A helical minibinder for a spider ion transport peptide-like protein

The target was an ion transport peptide-like protein from Araneoidea, possibly a single domain of it, and the binder was a 71-residue miniprotein.

Target sequence: MLYRAVLVFMMALQIVSCDPWEDKFESVGCKGKYDKYKMAHLERICDECYELYKEQDIHLDCRSHCFGSGTFFKCMESVALSELRKQQVLHSWDILRRVN

Starting design: NEEEEEEEEEELEEEIKLAKKFLKELKEYYENQIKASGDNLSDEEKKEREENLERIGKGVMEKMKERRKKN

Structure prediction before any mutation:
């Protein structure tokens, strides 16, 4: 039956494209070393920033240019980071952008 | 409108300030890593760090050029 071959092919395509973190990594313009946990560190900064300002533009602007926008820098300052968390964020930021 | 232009100038000034602060913090992060690891960074790692610093600095310079045009 052709349907079963198509279904397996479509599920295989979905499995290959079902890493949402790698898709986000590429969509925001990061070109360094992909790491989903480091992406999550930076995404959390943007999510917390949105909770402070409640502006829809923050979601896109904070992530743009691989978290290299003025909005991201504003968010870094606005989210009250412990020194330990700040170091984690800077490390993640550096790794995600290393292959510029 | 003059009120919208003043708000844009204040936002641009704040963006420049925050980008400079982030650049300072990134430089401090890199310096602290060097102290922890000594002189064992590869030439590639040093180049990538310099490129990251340069990109943020270029962004600051572009924002300052925009500020000058509005003034």
């Amino acid at each position: 039956m052709l349907y079963r071959a198509v279904l397996v092919f479509m599920m295989a395509l979905q499995i290959v494209s079902c890493d949402p973190w790698e898709d986000k990594f590429e969509s925001v313009g990061c070109k360094g070393k992909y790491d989903k946990y480091k992406m999550a560190h930076l995404e959390r900064i943007c999510d917390e920033c949105y909770e402070l300002y409640k502006e829809q533009d923050i979601h896109l602007d904070c992530r743009s240019h691989c978290f290299g926008s003025g909005t991201f820098f504003k968010c870094m300052e606005s989210v009250a980071l412990s020194e330990l968390r700040k170091q984690q964020v800077l490390h993640s930021w550096d790794i995600l952008r290393r292959v510029n | 409108n003059e009120e919208e232009e003043e708000e844009e100038e204040e936002e641009l000034e704040e963006e420049i300030k925050l980008a400079k602060k982030f650049l300072k913090e990134l430089k401090e992060y890199y310096e602290n890593q060097i102290k922890a690891s000594g002189d064992n960074l590869s030439d590639e790692e040093k180049k990538e760090r310099e490129e990251n610093l340069e990109r943020i600095g270029k962004g600051v310079m572009e924002k300052m050029k925009e500020r000058r045009k509005k003034n």

The starting design laid two helices against a mostly helical surface. Its Leu18, Ala19, Phe22, Leu26 and Ile56 covered a hydrophobic patch formed by the target's Phe73, Met76, Leu90 and Trp93, while polar side chains met the target's Glu77, Lys86, His91, Asp94 and Arg98. Every structure here, and every gain, loss or lack of change, was estimated by computation and not measured. Each variant was built on, and compared with, the best design so far, called the working design.

1. The first variant changed Phe22 to Tyr and Glu45 to Phe. Phe22 had rested against the target's Phe73, Met76, Leu90 and Trp93, and Glu45 had formed a salt bridge with its Arg98. The modelled interaction got much weaker, with no reliable pose. A hydroxyl in a greasy patch or the missing charge could have been responsible.

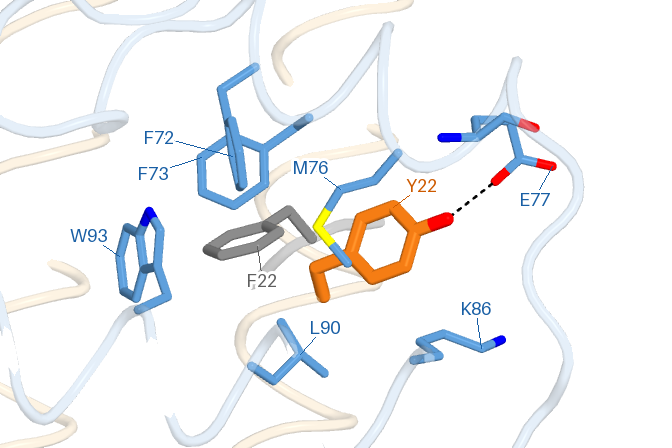
Phe22 to Tyr near the target's Phe73, Met76, Leu90 and Trp93, with the old side chain gray, the new one orange and target residues blue. Here and below, any dashes link polar atoms that lie close in one sampled model; the text goes by what most predictions agree on, which may be fewer bonds.

2. Next came Tyr29 to Phe, Tyr30 to Asp and Glu45 to Lys. These residues had made polar bonds to the target's His91, Asp94 and Arg98, respectively. The result was a far weaker modelled interaction and an uncertain placement. Phe cannot hydrogen-bond as Tyr does, and the other mutations probably brought like charges together.

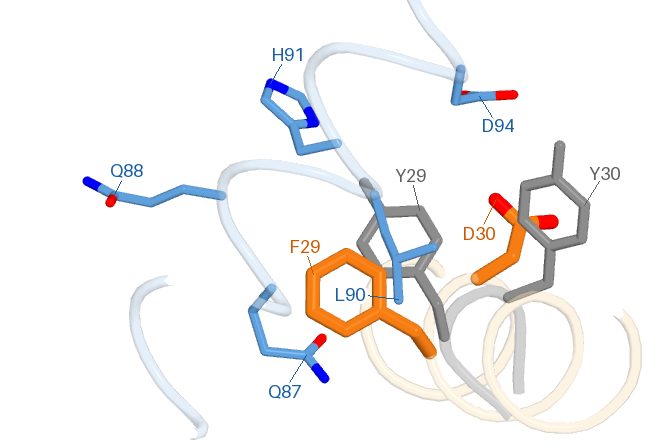
Tyr29 to Phe and Tyr30 to Asp, overlaid on the earlier pose by the target's His91 and Asp94.

3. This variant combined Phe22 to Ala, Glu45 to Gln, Glu51 to Tyr and Ile56 to Gln. Phe22 and Ile56 had shared the target's Phe73 and Trp93, Glu45 had paired with its Arg98, and Glu51 had no regular partner. The modelled interaction weakened sharply. No dependable pose emerged, perhaps because Ala left the ring's space empty.

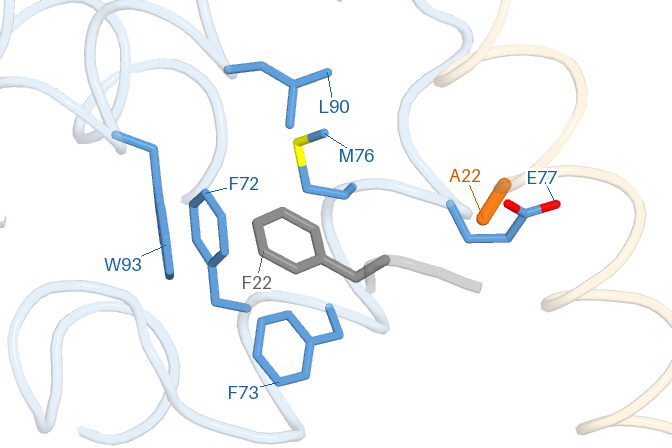
Phe22 to Ala, overlaid on the earlier pose by the target's Phe73, Met76 and Trp93.

4. Leu18, which lay against the target's Phe73, Lys74 and Glu77, was changed to Arg. Glu45 to Gln and Glu48 to Pro replaced two partners of the target's Arg98. The modelled interaction became much weaker, and the binder could not be placed with confidence. Besides the lost charges, proline may have disrupted the second helix.

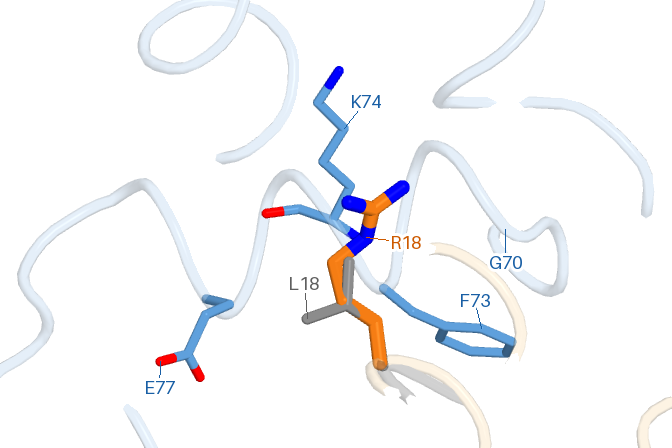
Leu18 to Arg, overlaid on the earlier pose by the target's Phe73, Lys74 and Glu77.

5. The mutations were Leu18 to Trp and Phe22 to Val, both beside the target's Phe73, and Glu48 to Tyr, at a salt bridge to its Arg98. A large weakening of the modelled interaction followed, without a trustworthy pose. Extra bulk at 18 may have been a poor substitute for bulk at 22.

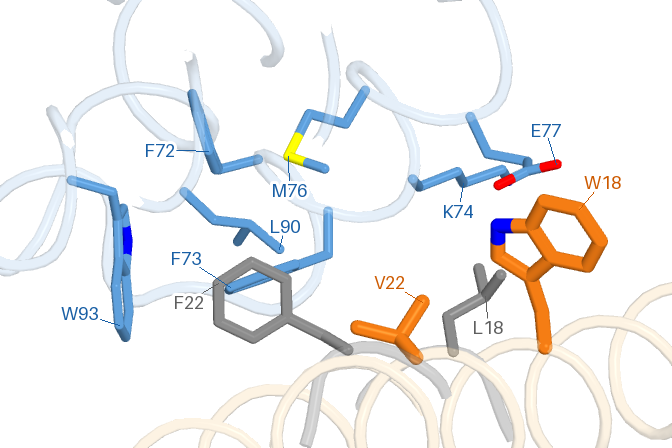
Leu18 to Trp and Phe22 to Val near the target's Phe73, Lys74 and Trp93.

6. Phe22 to Lys came with Glu25 to Gln, Tyr29 to Phe and Glu51 to Lys. Phe22 had covered the hydrophobic patch, Glu25 had paired with the target's Lys86 close to its Glu77, and Tyr29 had touched its Leu90 and His91. Glu51 had been free. The modelled interaction was far weaker and the pose unresolved. Burying a lysine would plausibly be costly.

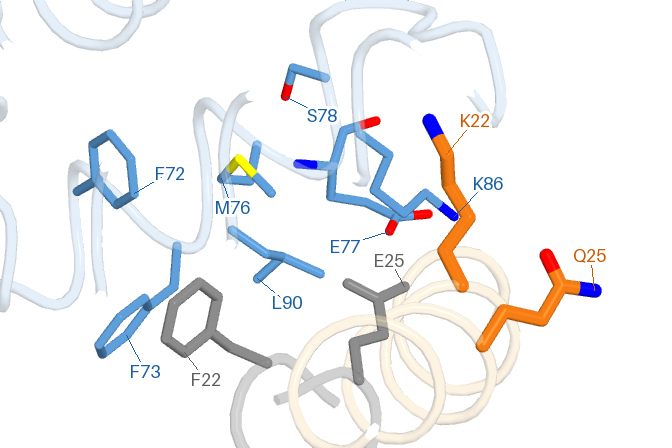
Phe22 to Lys and Glu25 to Gln, overlaid on the earlier pose by the target's Phe73, Glu77 and Lys86.

7. Here Phe22 to Gln, over the hydrophobic patch, joined Tyr30 to Phe and Asn52 to Phe, at two residues hydrogen-bonded to the target's Asp94. The modelled interaction got drastically weaker, leaving no credible pose. Polar and nonpolar groups had each been put where the opposite kind seemed to belong.

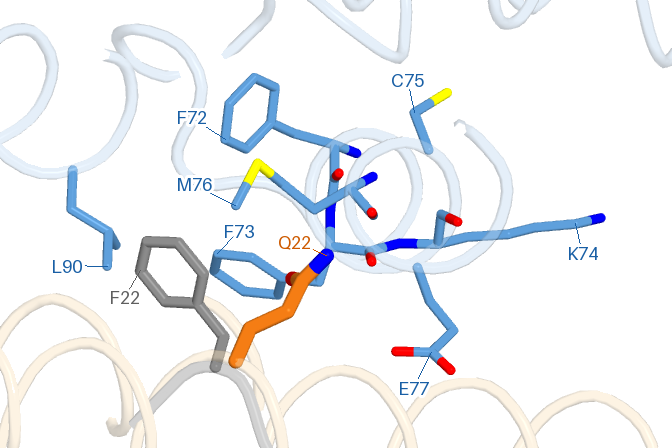
Phe22 to Gln, overlaid on the earlier pose by the target's Phe73, Met76 and Leu90.

8. This variant made Lys17 to Arg, Ile56 to Gln and Lys63 to Asn. Only Ile56 had steadily touched the target, at Phe73 and Trp93. The modelled interaction got stronger, and all three mutations entered the working design. Gln56 stayed against the target's Trp93 and hydrogen-bonded to both the side chain and backbone of its Arg97. Asn63 reached the target's His65, while Arg17 had no steady partner. Gln seemed to suit this border between greasy and polar surface, so its earlier appearance in variant 3 was probably undone by the accompanying mutations.

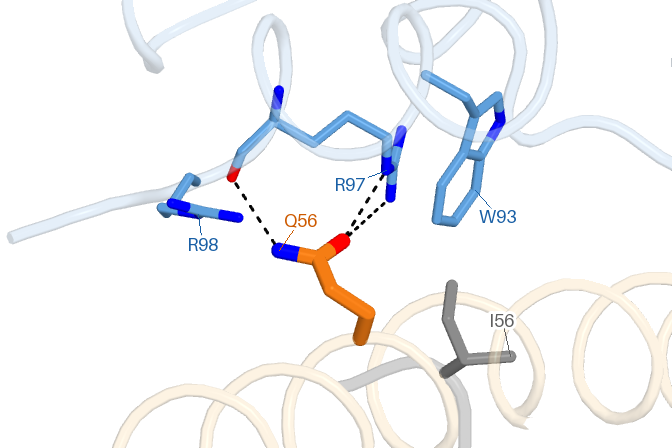
Ile56 to Gln by the target's Trp93 and Arg97, with the old binder overlaid on the new pose.

9. Arg49 to His and Met64 to Ile followed. Arg49 had been near the target's like-charged Arg98, and Met64 against its Phe73. Together they strengthened the modelled interaction and were carried forward. His49 hydrogen-bonded to the target's Arg98, and Ile64 settled against its Gly70. Relief of charge repulsion was a likely contribution, though neither mutation was tested alone.

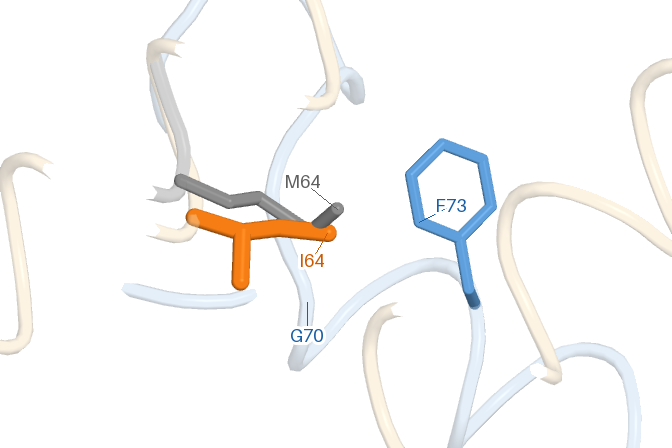
Met64 to Ile near the target's Gly70 and Phe73.

10. Lys21 to Ala altered a salt-bridge partner of the target's Glu77, and Val60 to Leu a residue touching its Gly68, Phe73 and Trp93. The modelled interaction stayed about the same, so neither was kept. Leu60 had the same neighbors as Val, while Ala21 only grazed the target's Glu77, suggesting that this salt bridge was dispensable.

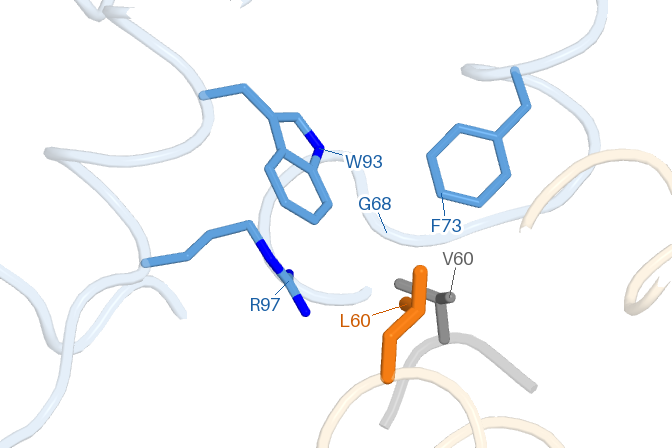
Val60 to Leu near the target's Gly68, Phe73 and Trp93.

11. The mutations were Glu11 to Gln, Ala19 to Phe, Phe22 to Tyr and Asn52 to Tyr. On the target, Glu11 had met Lys74, Ala19 Phe73, Phe22 the hydrophobic patch, and Asn52 Asp94 and Arg98. The modelled interaction weakened greatly, and the pose shifted. Tyr22 left the target's Trp93 and hydrogen-bonded to its Glu77, while Gln56 lost its backbone bond to the target's Arg97. The larger side chains may have pushed the binder out of place.

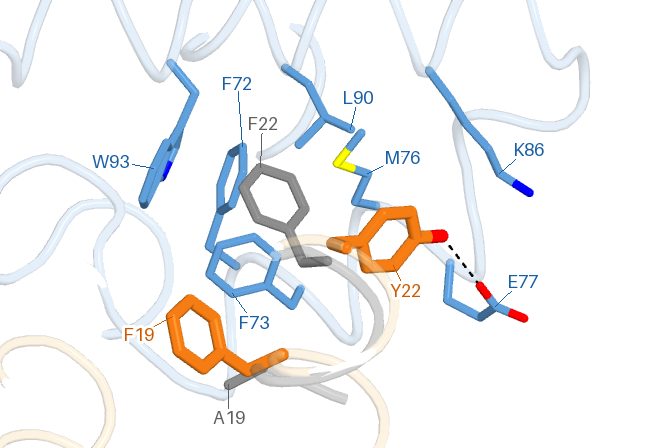
Phe22 to Tyr and Ala19 to Phe near the target's Phe73, Glu77 and Trp93.

12. Glu48 to Asp was paired with a reversal, Gln56 to Ile. Glu48 had only brushed the target's Arg98, whereas Gln56 had touched its Trp93 and bonded to its Arg97. Much weaker was the verdict on the modelled interaction. Asp48 gained a salt bridge to the target's Arg98, but Ile56 kept only Trp93, which pointed to the lost hydrogen bonds as the likelier cause.

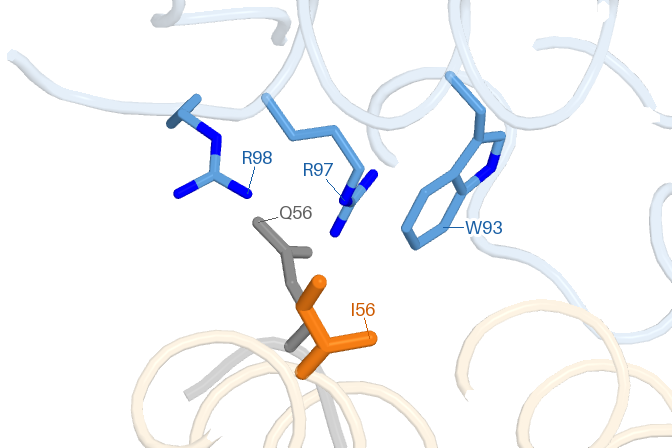
Gln56 to Ile near the target's Trp93, Arg97 and Arg98.

13. This variant combined Leu23 to Ile, Glu25 to Ala, Tyr29 to Arg and Tyr30 to Phe. On the target, Leu23 had grazed Trp93, Glu25 had met Lys86 and Leu90, Tyr29 Gln87 and His91, and Tyr30 Asp94 and Arg98. The modelled interaction became far weaker, with no settled pose. Removing several polar partners at once may have been too much.

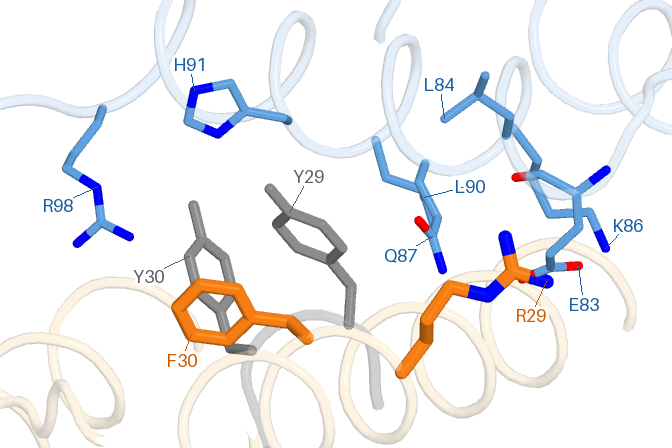
Tyr30 to Phe and Tyr29 to Arg, overlaid on the earlier pose by the target's Gln87, His91 and Arg98.

14. Leu18 to Ala came with Leu41 to Tyr, Asn52 to Glu and Arg68 to Tyr. Leu18 had touched the target's Phe73, Lys74 and Glu77, and Asn52 its Asp94 and Arg98. The other two had no lasting contacts. The modelled interaction grew stronger, making this the working design. Ala18 kept the target's Phe73 and Lys74, Glu52 lay against its Arg98, and neither new tyrosine engaged it. Arg17 now paired with the target's Glu77, and His49 bonded to its Asp94. A smaller residue at 18 may have made room for Arg17, though the credit could not be assigned.

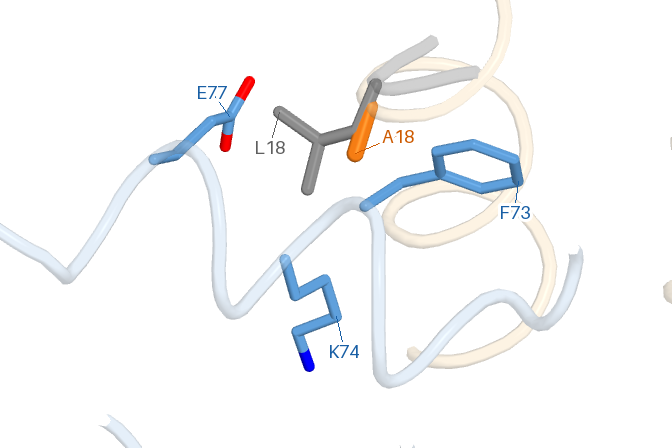
Leu18 to Ala near the target's Phe73, Lys74 and Glu77.

15. Next were Glu11 to Asp, Glu15 to Lys, Phe22 to Leu and Glu25 to Gln. On the target, Glu11 had skimmed Lys74, Glu15 had touched Gly70, Phe22 the hydrophobic patch, and Glu25 Lys86 and Leu90. The modelled interaction got much weaker, and the pose was uncertain. Leu may have been unable to replace a flat ring, though the charge changes could also have mattered.

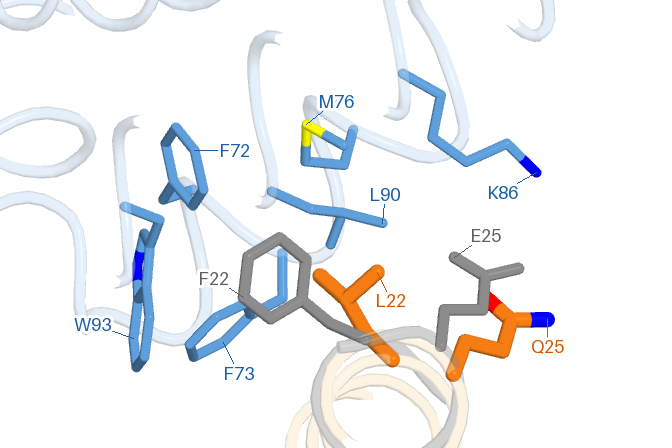
Phe22 to Leu and Glu25 to Gln, overlaid on the earlier pose by the target's Phe73, Lys86 and Trp93.

16. Of Glu9 to Lys, Leu23 to Met and Gly59 to Glu, only Leu23 began in contact, lightly, with the target's Trp93. The modelled interaction was essentially unchanged, and the working design stood. Met23 leaned more fully on the target's Trp93 and Glu59 formed a salt bridge with its Arg97, so added contacts did not ensure a gain.

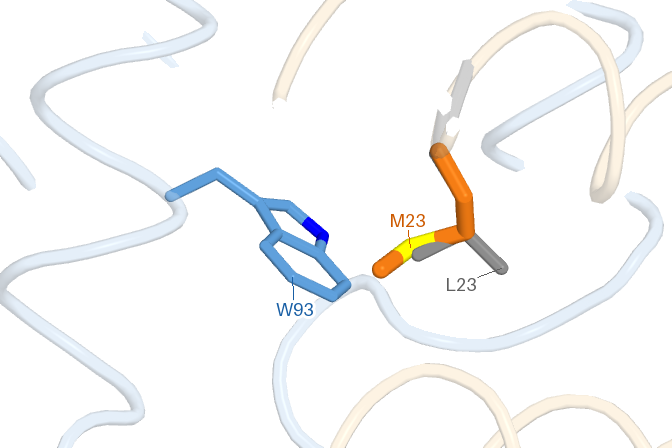
Leu23 to Met beside the target's Trp93.

17. Glu13 to Lys and Asn40 to Gly, both clear of the target, accompanied Arg67 to Lys at a salt bridge with its Asp61. The modelled interaction held roughly level, and nothing was kept. Lys67 made only glancing contact with the target's Asp61 and Thr71, hinting that the bridge contributed little.

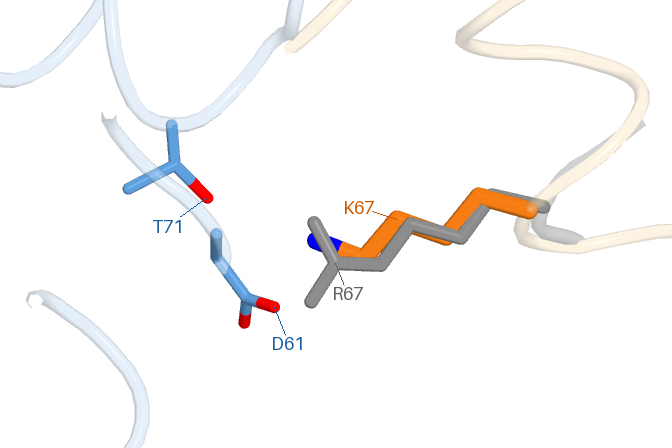
Arg67 to Lys near the target's Asp61 and Thr71.

18. Arg67 to Lys, at the same bridge, was tried with Glu5 to Lys, which had no target partner. Little changed in the modelled interaction, and the working design remained. Lys67 merely brushed the target's Thr71, again suggesting that the bridge was optional.

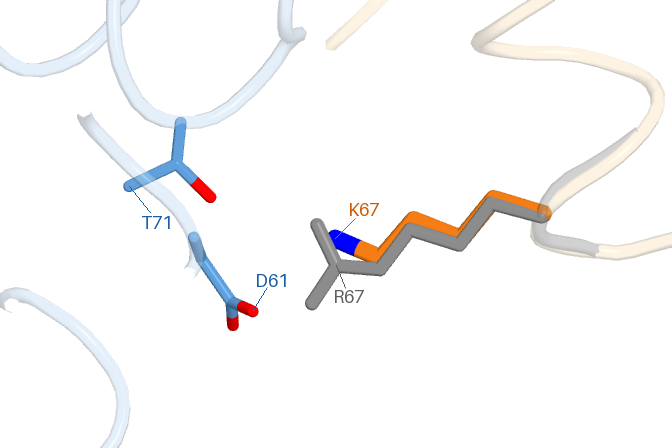
Arg67 to Lys beside the target's Asp61 and Thr71.

19. This variant made Ala19 to Met, Gln56 to Ala, Asn63 to Asp and Ile64 to Phe. On the target, Ala19 had touched Phe73, Gln56 Trp93 and Arg97, Asn63 His65, and Ile64 Gly70 and Phe73. The modelled interaction weakened substantially. Asp63 gained a hydrogen bond to the target's His65, but Phe64 lost its hold on the target's Phe73 and Ala56 no longer reached its Arg97. As in variant 12, losing the glutamine was a plausible cause.

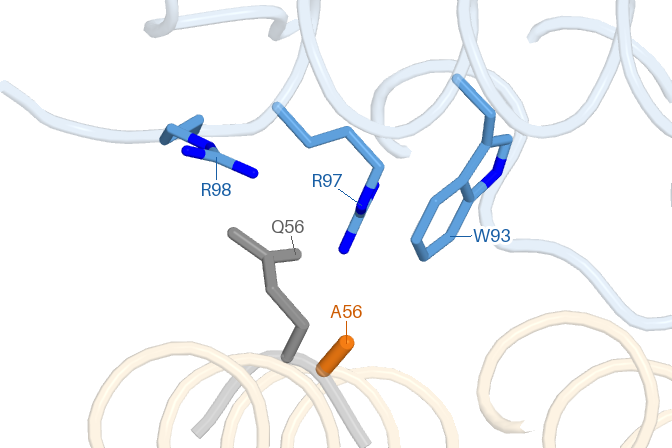
Gln56 to Ala near the target's Trp93, Arg97 and Arg98.

The best design was variant 14, which also carried the mutations of variants 8 and 9. Its modelled interaction was far stronger than the starting design's, and its interface was confidently predicted.

Final design: NEEEEEEEEEELEEEIRAAKKFLKELKEYYENQIKASGDNYSDEEKKEHEEELERQGKGVMENIKERYKKN

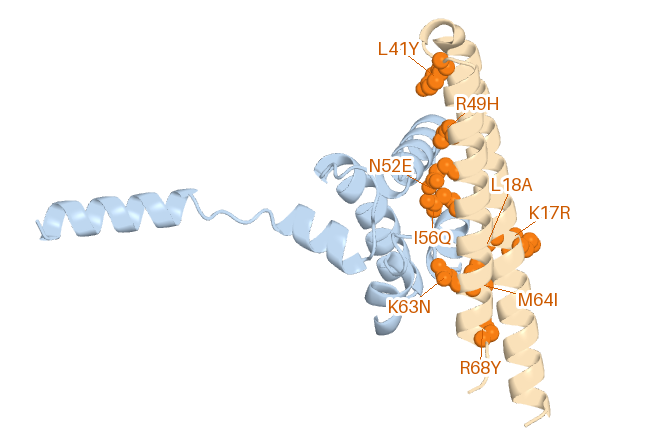
The final complex, with the target pale blue, the binder pale orange and side chains that differ from the start as orange spheres.

The predictions favored a hydrophobic center with well-matched polar edges. The binder's Phe22, supported by Leu26, Val60 and Ile64, covered the target's Phe73, Met76, Leu90 and Trp93. Every variant that replaced Phe22 was predicted to be much weaker, although each carried other mutations. At binder positions 18 and 19, small side chains fitted beside the target's Phe73, and bulkier ones than the starting residues appeared only in variants that fared poorly.

At the edges, the predictions favored Gln at binder position 56, lying against the target's Trp93 while hydrogen-bonding to its Arg97. Near the target's Arg98 they preferred the binder's His49 and Glu52, without the like-charged Arg49. On less direct evidence, they also favored keeping the binder's Glu25 opposite the target's Lys86, along with the binder's Tyr29 and Tyr30. Salt bridges from binder positions 21, 59 and 67 seemed to matter little. The changes to avoid, by these predictions, were shrinking the central ring or making it polar, crowding its neighbors, and giving up the hydrogen bonds to the target's Arg97.